Client: How does a binder grip a surface where rings and other nonpolar groups sit among polar side chains that water already satisfies? My target is a glutaredoxin domain-containing protein from Phlebobranchia, and my binder is an 88-residue minibinder.

The target sequence is EAQKYIEELIQKHPVIMFTKVHCPYCYQAKWAFDSINVKYEDVVLTQRPDAGIIQDVLLKMTGARTVPRVFINQKCIGGGSETSALNKQGDLERLVKDAG

The starting binder is SRAASEEGVFRLFDDVARRVYPRLLREHGGSPRARRIARRFRRLAEAIRAARAAGRGTNRVANITFAVAIDIVEALGIGENFSEEAVR

Structure prediction before any mutation:
């Protein structure tokens, strides 16, 4: 149930991330996409009754339950540090371009 | 958008200043690491004040904000739990 829901969201949105409010790593990821003028879907887990379930599914799918969990073209690229590093290398824009 | 991202940086700074920085000082204030973070935080606070007065943030201010915020949450061991759980 939860895994199907998450997979559908990831499929629907070329760039999507799962976040929590007040998270500096989440701000870092958002800033990276904003810097290359890319829109993203932001699934905020804060205060959701099913946040823990969603994070457990993300752990199963990606190997980590930490936020942010960032997906481009259905592929997890990691969290905020990884997103920022890809952006500094110029690779973030390329990955988004392939997504669509 | 750029404007929304700039407001996000100010909100992050405010969250750090209110929610986790006081905890760092309380729990680790005597350590060399906490003292270095405190100096960076103070300079960041000045830069944020200037950015607000000017009505705009910069990439430099944003990057420093992220770095200081991350240093604080890592020093407290609460990176993943920075949200409501970590800063109650």
């Amino acid at each position: 149930e939860a895994q199907k829901y998450i997979e559908e969201l990831i499929q629907k949105h070329p760039v999507i991330m799962f976040t929590k409010v007040h998270c500096p790593y989440c701000y870092q990821a958002k800033w990276a996409f904003d810097s290359i003028n890319v829109k993203y879907e932001d699934v905020v887990l804060t205060q959701r009754p099913d946040a823990g379930i969603i994070q457990d599914v993300l752990l199963k799918m990606t190997g980590a339950r930490t936020v942010p969990r960032v997906f481009i073209n259905q592929k997890c690229i990691g969290g905020g540090s990884e997103t920022s590093a890809l952006n500094k290398q110029g690779d973030l824009e390329r990955l988004v371009k392939d997504a669509g | 958008s750029r404007a929304a991202s700039e407001e996000g940086v100010f909100r992050l700074f405010d969250d750090v200043a209110r929610r986790v920085y006081p905890r760092l000082l309380r729990e680790h204030g005597g350590s060399p690491r906490a003292r270095r973070i405190a100096r960076r935080f103070r300079r960041l606070a000045e830069a944020i004040r200037a950015a607000r007065a000017a009505g705009r943030g910069t990439n430099r201010v944003a990057n420093i904000t992220f770095a200081v915020a991350i240093d604080i949450v890592e020093a407290l061991g609460i990176g993943e739990n920075f949200s409501e759980e970590a800063v109650r």

Consultant: It has to cover nonpolar surface without stranding polar groups. Here the binder's first and third helices lie against the target's His22, Pro24, Tyr25, Tyr27, Gln28 and Trp31. All the structures and outcomes we discuss are computed predictions, not measurements.

Client: Does Gly57 to Leu disrupt the binder's predicted association with the target?

Consultant: No, predicted association is greatly promoted. The loop glycine has no steady target contact, whereas leucine rests against the target's Trp31, plausibly shielding that broad ring from water. Binder Glu6 now touches Trp31 too, and binder Asn59 hydrogen-bonds to it, although binder Val73 slips from target Pro24 and Tyr25. This design becomes the current lead.

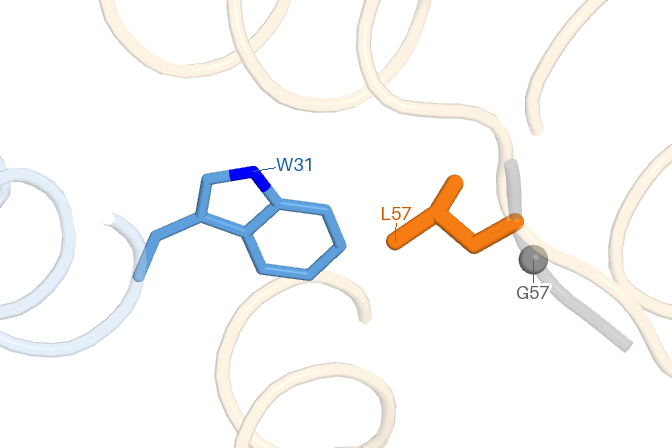
Gly57 to Leu beside target Trp31, with the old residue gray, the new one orange and the target's residues blue. In every panel, a dashed line is a polar contact in that particular model; the text counts only contacts that most of the models share.

Client: Say we put Ile70 to Trp into that lead. Gain, loss or no real change?

Consultant: A large predicted loss. On the third helix, isoleucine covers target Pro24 and Tyr25. Tryptophan keeps only Tyr25, and binder Glu74 loses its hydrogen bond to that tyrosine. The double ring is probably too bulky here.

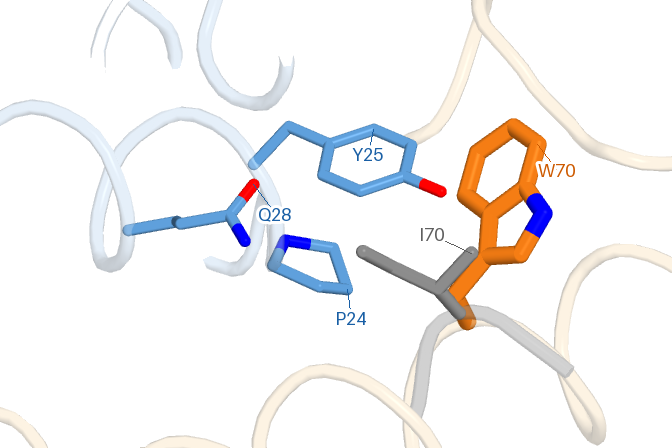
Ile70 to Trp, with target Pro24, Tyr25 and Gln28.

Client: If the binder carried Phe66 to Leu, would modelled binding get stronger?

Consultant: No, it is predicted to weaken sharply. From the third helix, both side chains reach target Tyr27, Gln28 and Trp31, but with leucine the binder's Asn59 loses its hydrogen bond to Trp31. A flat ring seems to fit these aromatic neighbours better than a branched chain.

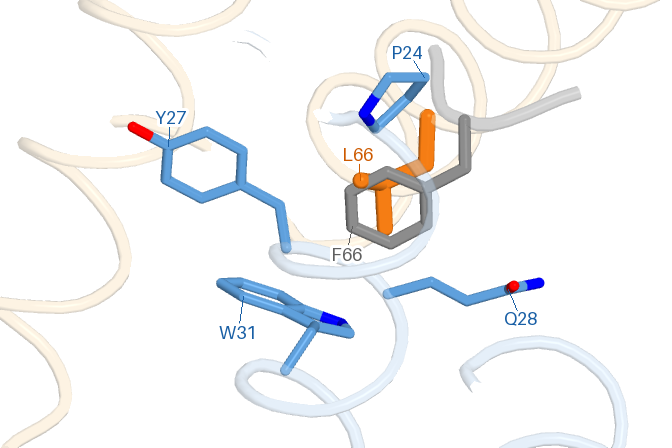
Phe66 to Leu, with target Pro24, Tyr27, Gln28 and Trp31.

Client: Is predicted binding lost with Arg2 to Met, Phe66 to Leu and Ser83 to Ala together?

Consultant: Yes, predicted binding declines steeply. Methionine keeps the first-helix arginine's contact with target Trp31, leucine keeps phenylalanine's partners, and loop position 83 moves from target Lys20 and Val21 to His22. The leucine is costly alone and could explain this, so the other changes cannot be judged.

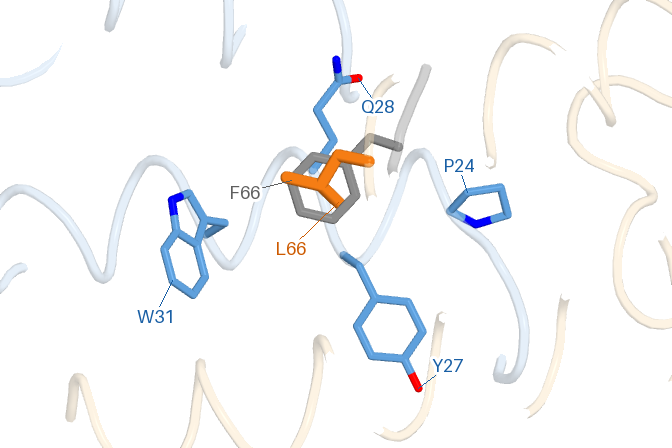
Phe66 to Leu in the combined design, with target Pro24, Tyr27, Gln28 and Trp31.

Client: Is the Ala62 to Thr design worse than the current lead?

Consultant: Yes, it is predicted to bind far worse. Either residue touches target Trp31 from the third helix, but the hydrogen bond from binder Asn59 again disappears. Threonine's branched, partly polar side chain may crowd a spot suited to a methyl group.

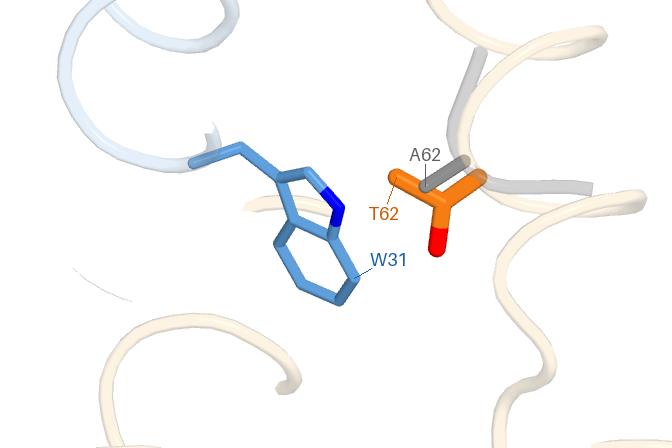
Ala62 to Thr beside target Trp31.

Client: Does combining Arg2 to Phe, Phe66 to Asp and Phe82 to Tyr disrupt modelled association?

Consultant: Yes, modelled association is severely disrupted. In the lead, Arg2 meets target Trp31, Phe66 meets target Tyr27, Gln28 and Trp31, and the loop's Phe82 meets target His22, Cys23 and Pro24. This design cannot be placed reliably, so its contacts are unknown. A charge amid aromatic rings is a plausible culprit, but no change is isolated.

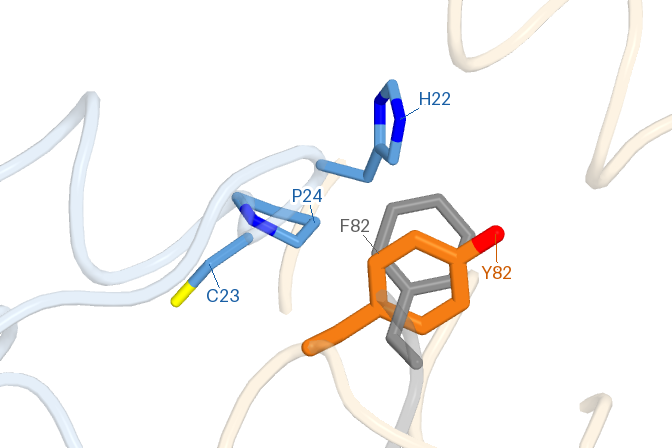
Phe82 to Tyr, with target His22, Cys23 and Pro24.

Client: Suppose we change Phe66 to Thr. Gain, loss or neither?

Consultant: A large computed loss. Threonine still touches target Tyr27 and Gln28 but gives up Trp31, apparently being too short to span the patch.

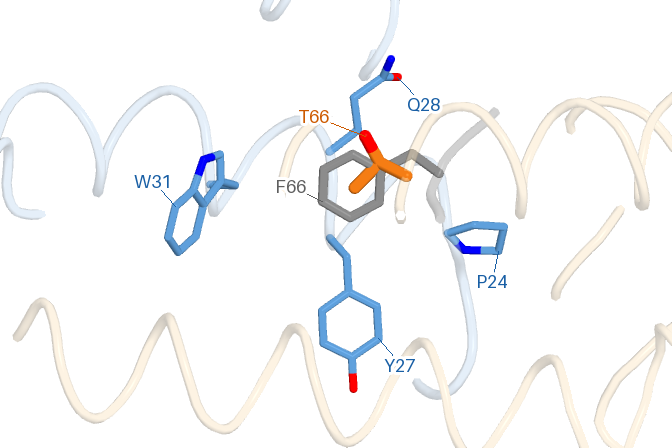
Phe66 to Thr, with target Pro24, Tyr27, Gln28 and Trp31.

Client: With Ile70 to Val, would predicted binding get stronger?

Consultant: No, it is expected to weaken. Valine retains target Pro24 and Tyr25, so the contacts alone don't explain the drop. Being a carbon shorter, it may fill the space less snugly, where tryptophan seems to overfill it.

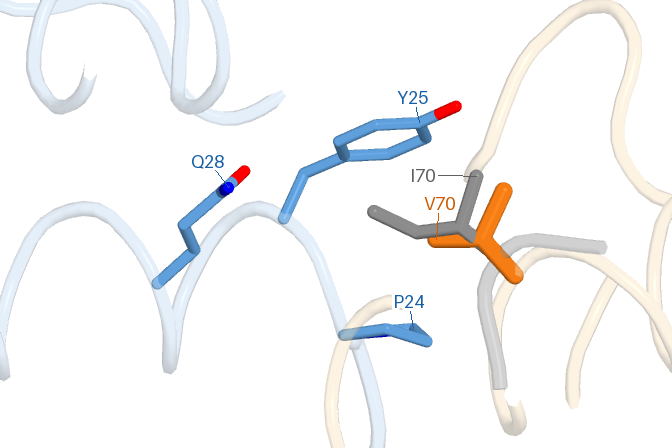
Ile70 to Val, with target Pro24, Tyr25 and Gln28.

Client: Is modelled binding lost with Ser83 to Asp?

Consultant: No, it's predicted to be preserved. This loop residue trades target Lys20 and Val21 for His22, suggesting some freedom in how it sits. The current lead keeps serine.

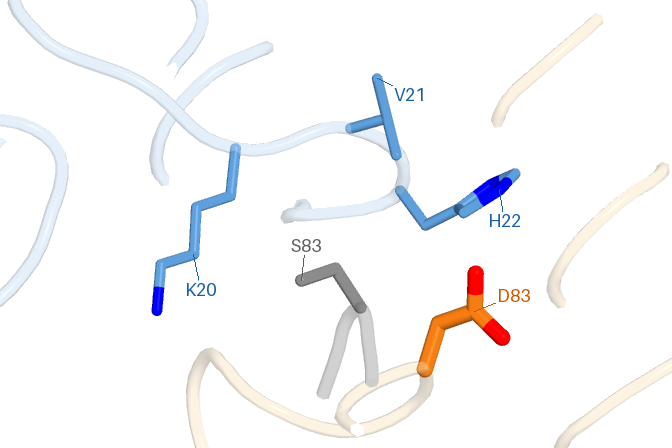
Ser83 to Asp, with target Lys20, Val21 and His22.

Client: Is the Ala86 to Ser design worse than the current lead?

Consultant: No, it is about equivalent in the predictions. Neither loop residue touches the target consistently, so the added hydroxyl probably has little to act on. Alanine stays.

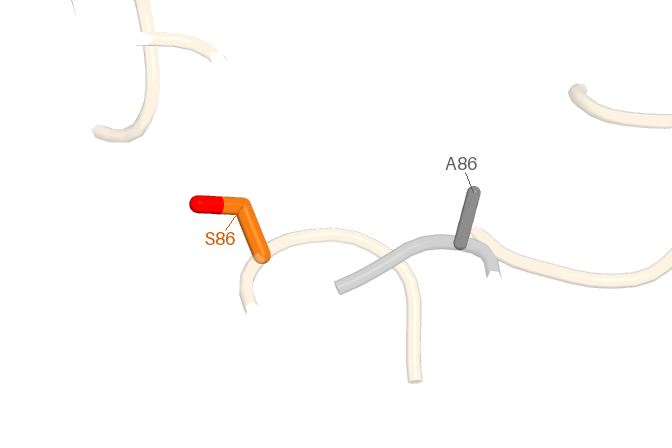
Ala86 to Ser, with the old binder overlaid on the new pose and no target residue near enough to draw.

Client: Does Phe66 to Tyr disrupt predicted association?

Consultant: Yes, predicted association suffers badly. Tyrosine keeps target Tyr27, Gln28 and Trp31 and even adds a hydrogen bond to the Tyr27 backbone, so the contacts don't account for it. Perhaps fitting the hydroxyl in and stripping its water costs more than the bond repays.

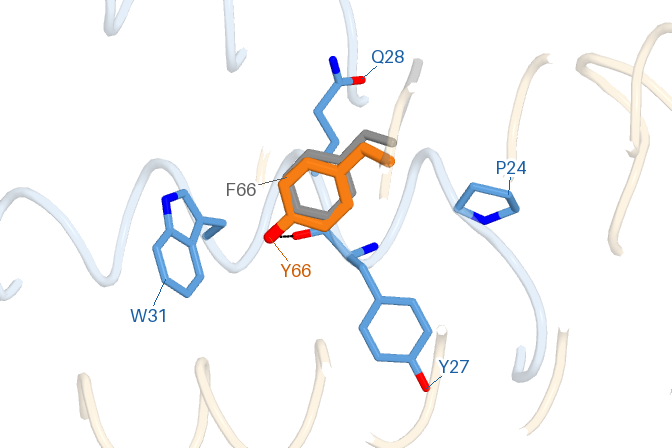
Phe66 to Tyr, with target Pro24, Tyr27, Gln28 and Trp31.

Client: Say we introduce Asp15 to Phe. Gain, loss or no real change?

Consultant: A predicted gain. On the first helix, aspartate touches target His22 and hydrogen-bonds to it. Phenylalanine gives up the bond but keeps the contact. A ring against histidine may serve better than a charge that must shed water. It joins Leu57 in the current lead.

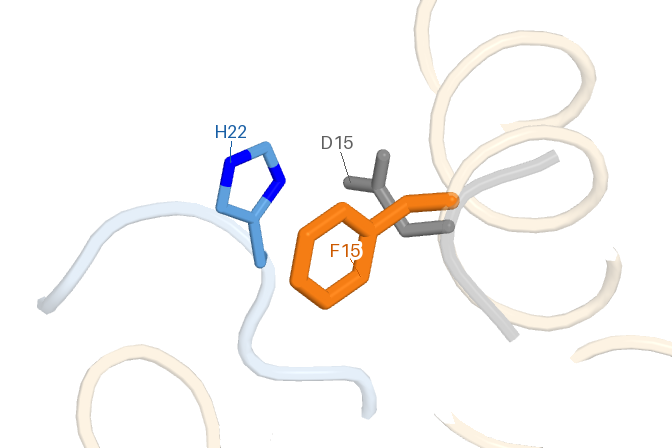
Asp15 to Phe beside target His22.

Client: If this lead carried Arg2 to Leu, would computed binding strengthen?

Consultant: No, computed binding stays about the same. Arginine only grazes target Trp31 here, while leucine settles against target Trp31 and Asp34. Extra contact so near the chain's end seems to add little, and arginine is retained.

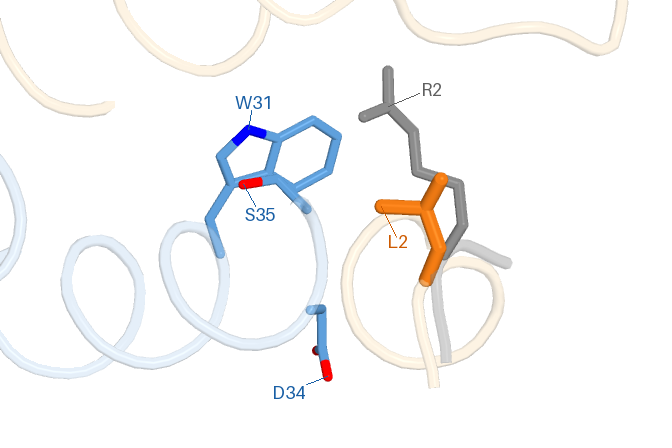
Arg2 to Leu, with target Trp31, Asp34 and Ser35.

Client: Is predicted binding lost with Phe66 to Tyr now that the binder has Phe15?

Consultant: Yes, predicted binding again falls sharply. This time tyrosine holds only target Gln28, losing Tyr27 and Trp31, while binder Asn59 comes to lie against Trp31. The hydroxyl appears hard to accommodate in either background.

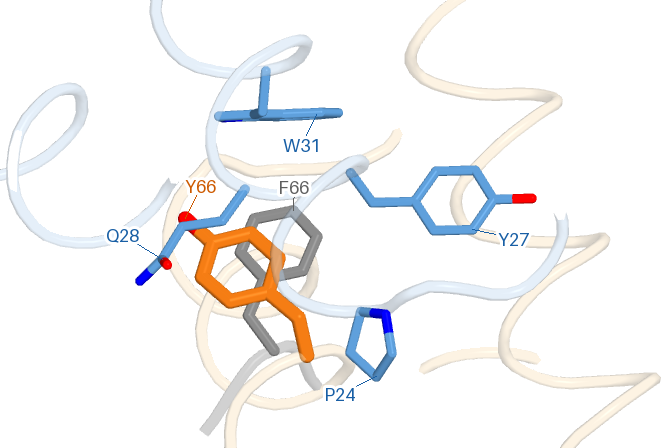
Phe66 to Tyr in the Phe15 binder, with target Pro24, Tyr27, Gln28 and Trp31.

Client: Is a design with Ala69 to Leu, Val73 to Tyr and Phe82 to Pro worse than the current lead?

Consultant: No, it is predicted to bind better. On the third helix, Leu69 keeps alanine's contact with target Pro24. Val73 only brushes that proline, whereas Tyr73 lies against target Pro24 and Tyr25 and hydrogen-bonds to the His22 backbone. Pro82 keeps target Cys23 but releases His22 and Pro24.

Elsewhere, binder Leu12 reaches target His22, and binder Glu80 gains contact with target Tyr25 and a backbone-to-backbone hydrogen bond with target Val67. Larger helix residues may fill gaps while proline reshapes the loop, but no single change can take the credit. All three enter the current lead.

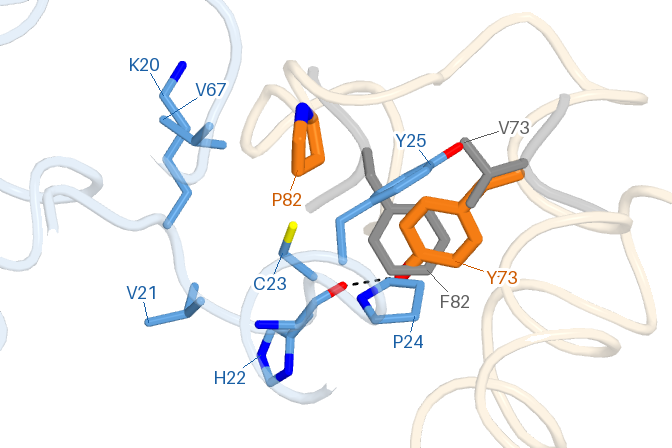
Phe82 to Pro and Val73 to Tyr, with target residues including His22, Cys23, Pro24, Tyr25 and Val67.

Client: Does Phe15 to Leu disrupt modelled association?

Consultant: No, modelled association is essentially unaffected. Leucine also rests on target His22, which suggests that phenylalanine's advantage over aspartate comes from nonpolar bulk and needs no ring. Phenylalanine stays.

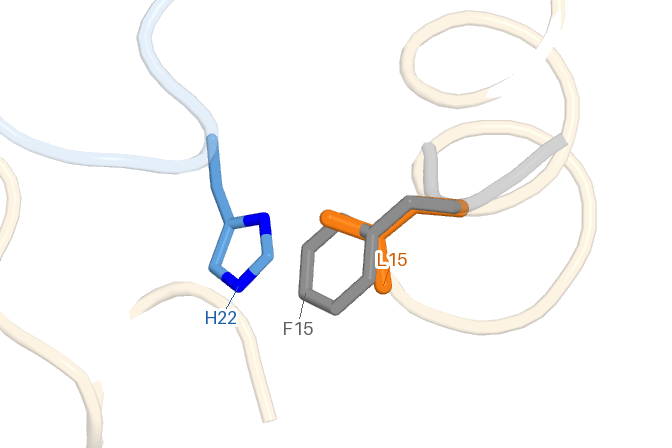
Phe15 to Leu beside target His22.

Client: Which design comes out best overall?

Consultant: The one carrying Gly57 to Leu, Asp15 to Phe, Ala69 to Leu, Val73 to Tyr and Phe82 to Pro. It is predicted to bind far better than the start, with a confidently modelled interface.

Its sequence is SRAASEEGVFRLFDFVARRVYPRLLREHGGSPRARRIARRFRRLAEAIRAARAAGRLTNRVANITFAVLIDIYEALGIGENPSEEAVR

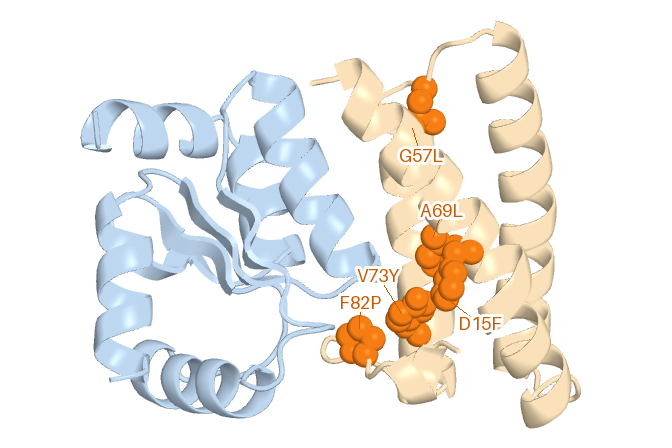
The whole final complex, with the target pale blue, the binder pale orange and side chains that differ from the start as orange spheres.

Client: So what does this target want from a binder?

Consultant: The predictions favor closely fitted nonpolar cover over two patches. Around target Trp31, they favor binder Leu57, a small Ala62 and Phe66, which also spans target Tyr27 and Gln28. Binder Asn59 supplies a hydrogen bond to the tryptophan.

Along target His22 to Tyr25, they favor phenylalanine or leucine at binder position 15, isoleucine at 70, and Leu69, Tyr73 and Pro82 as a set. Binder positions 2, 83 and 86 tolerate the single changes tried.

They argue against threonine at 62, valine or tryptophan at 70, and smaller or more polar replacements for Phe66, even tyrosine. At these positions, shape seems to matter more than simply keeping a contact or adding a hydrogen bond.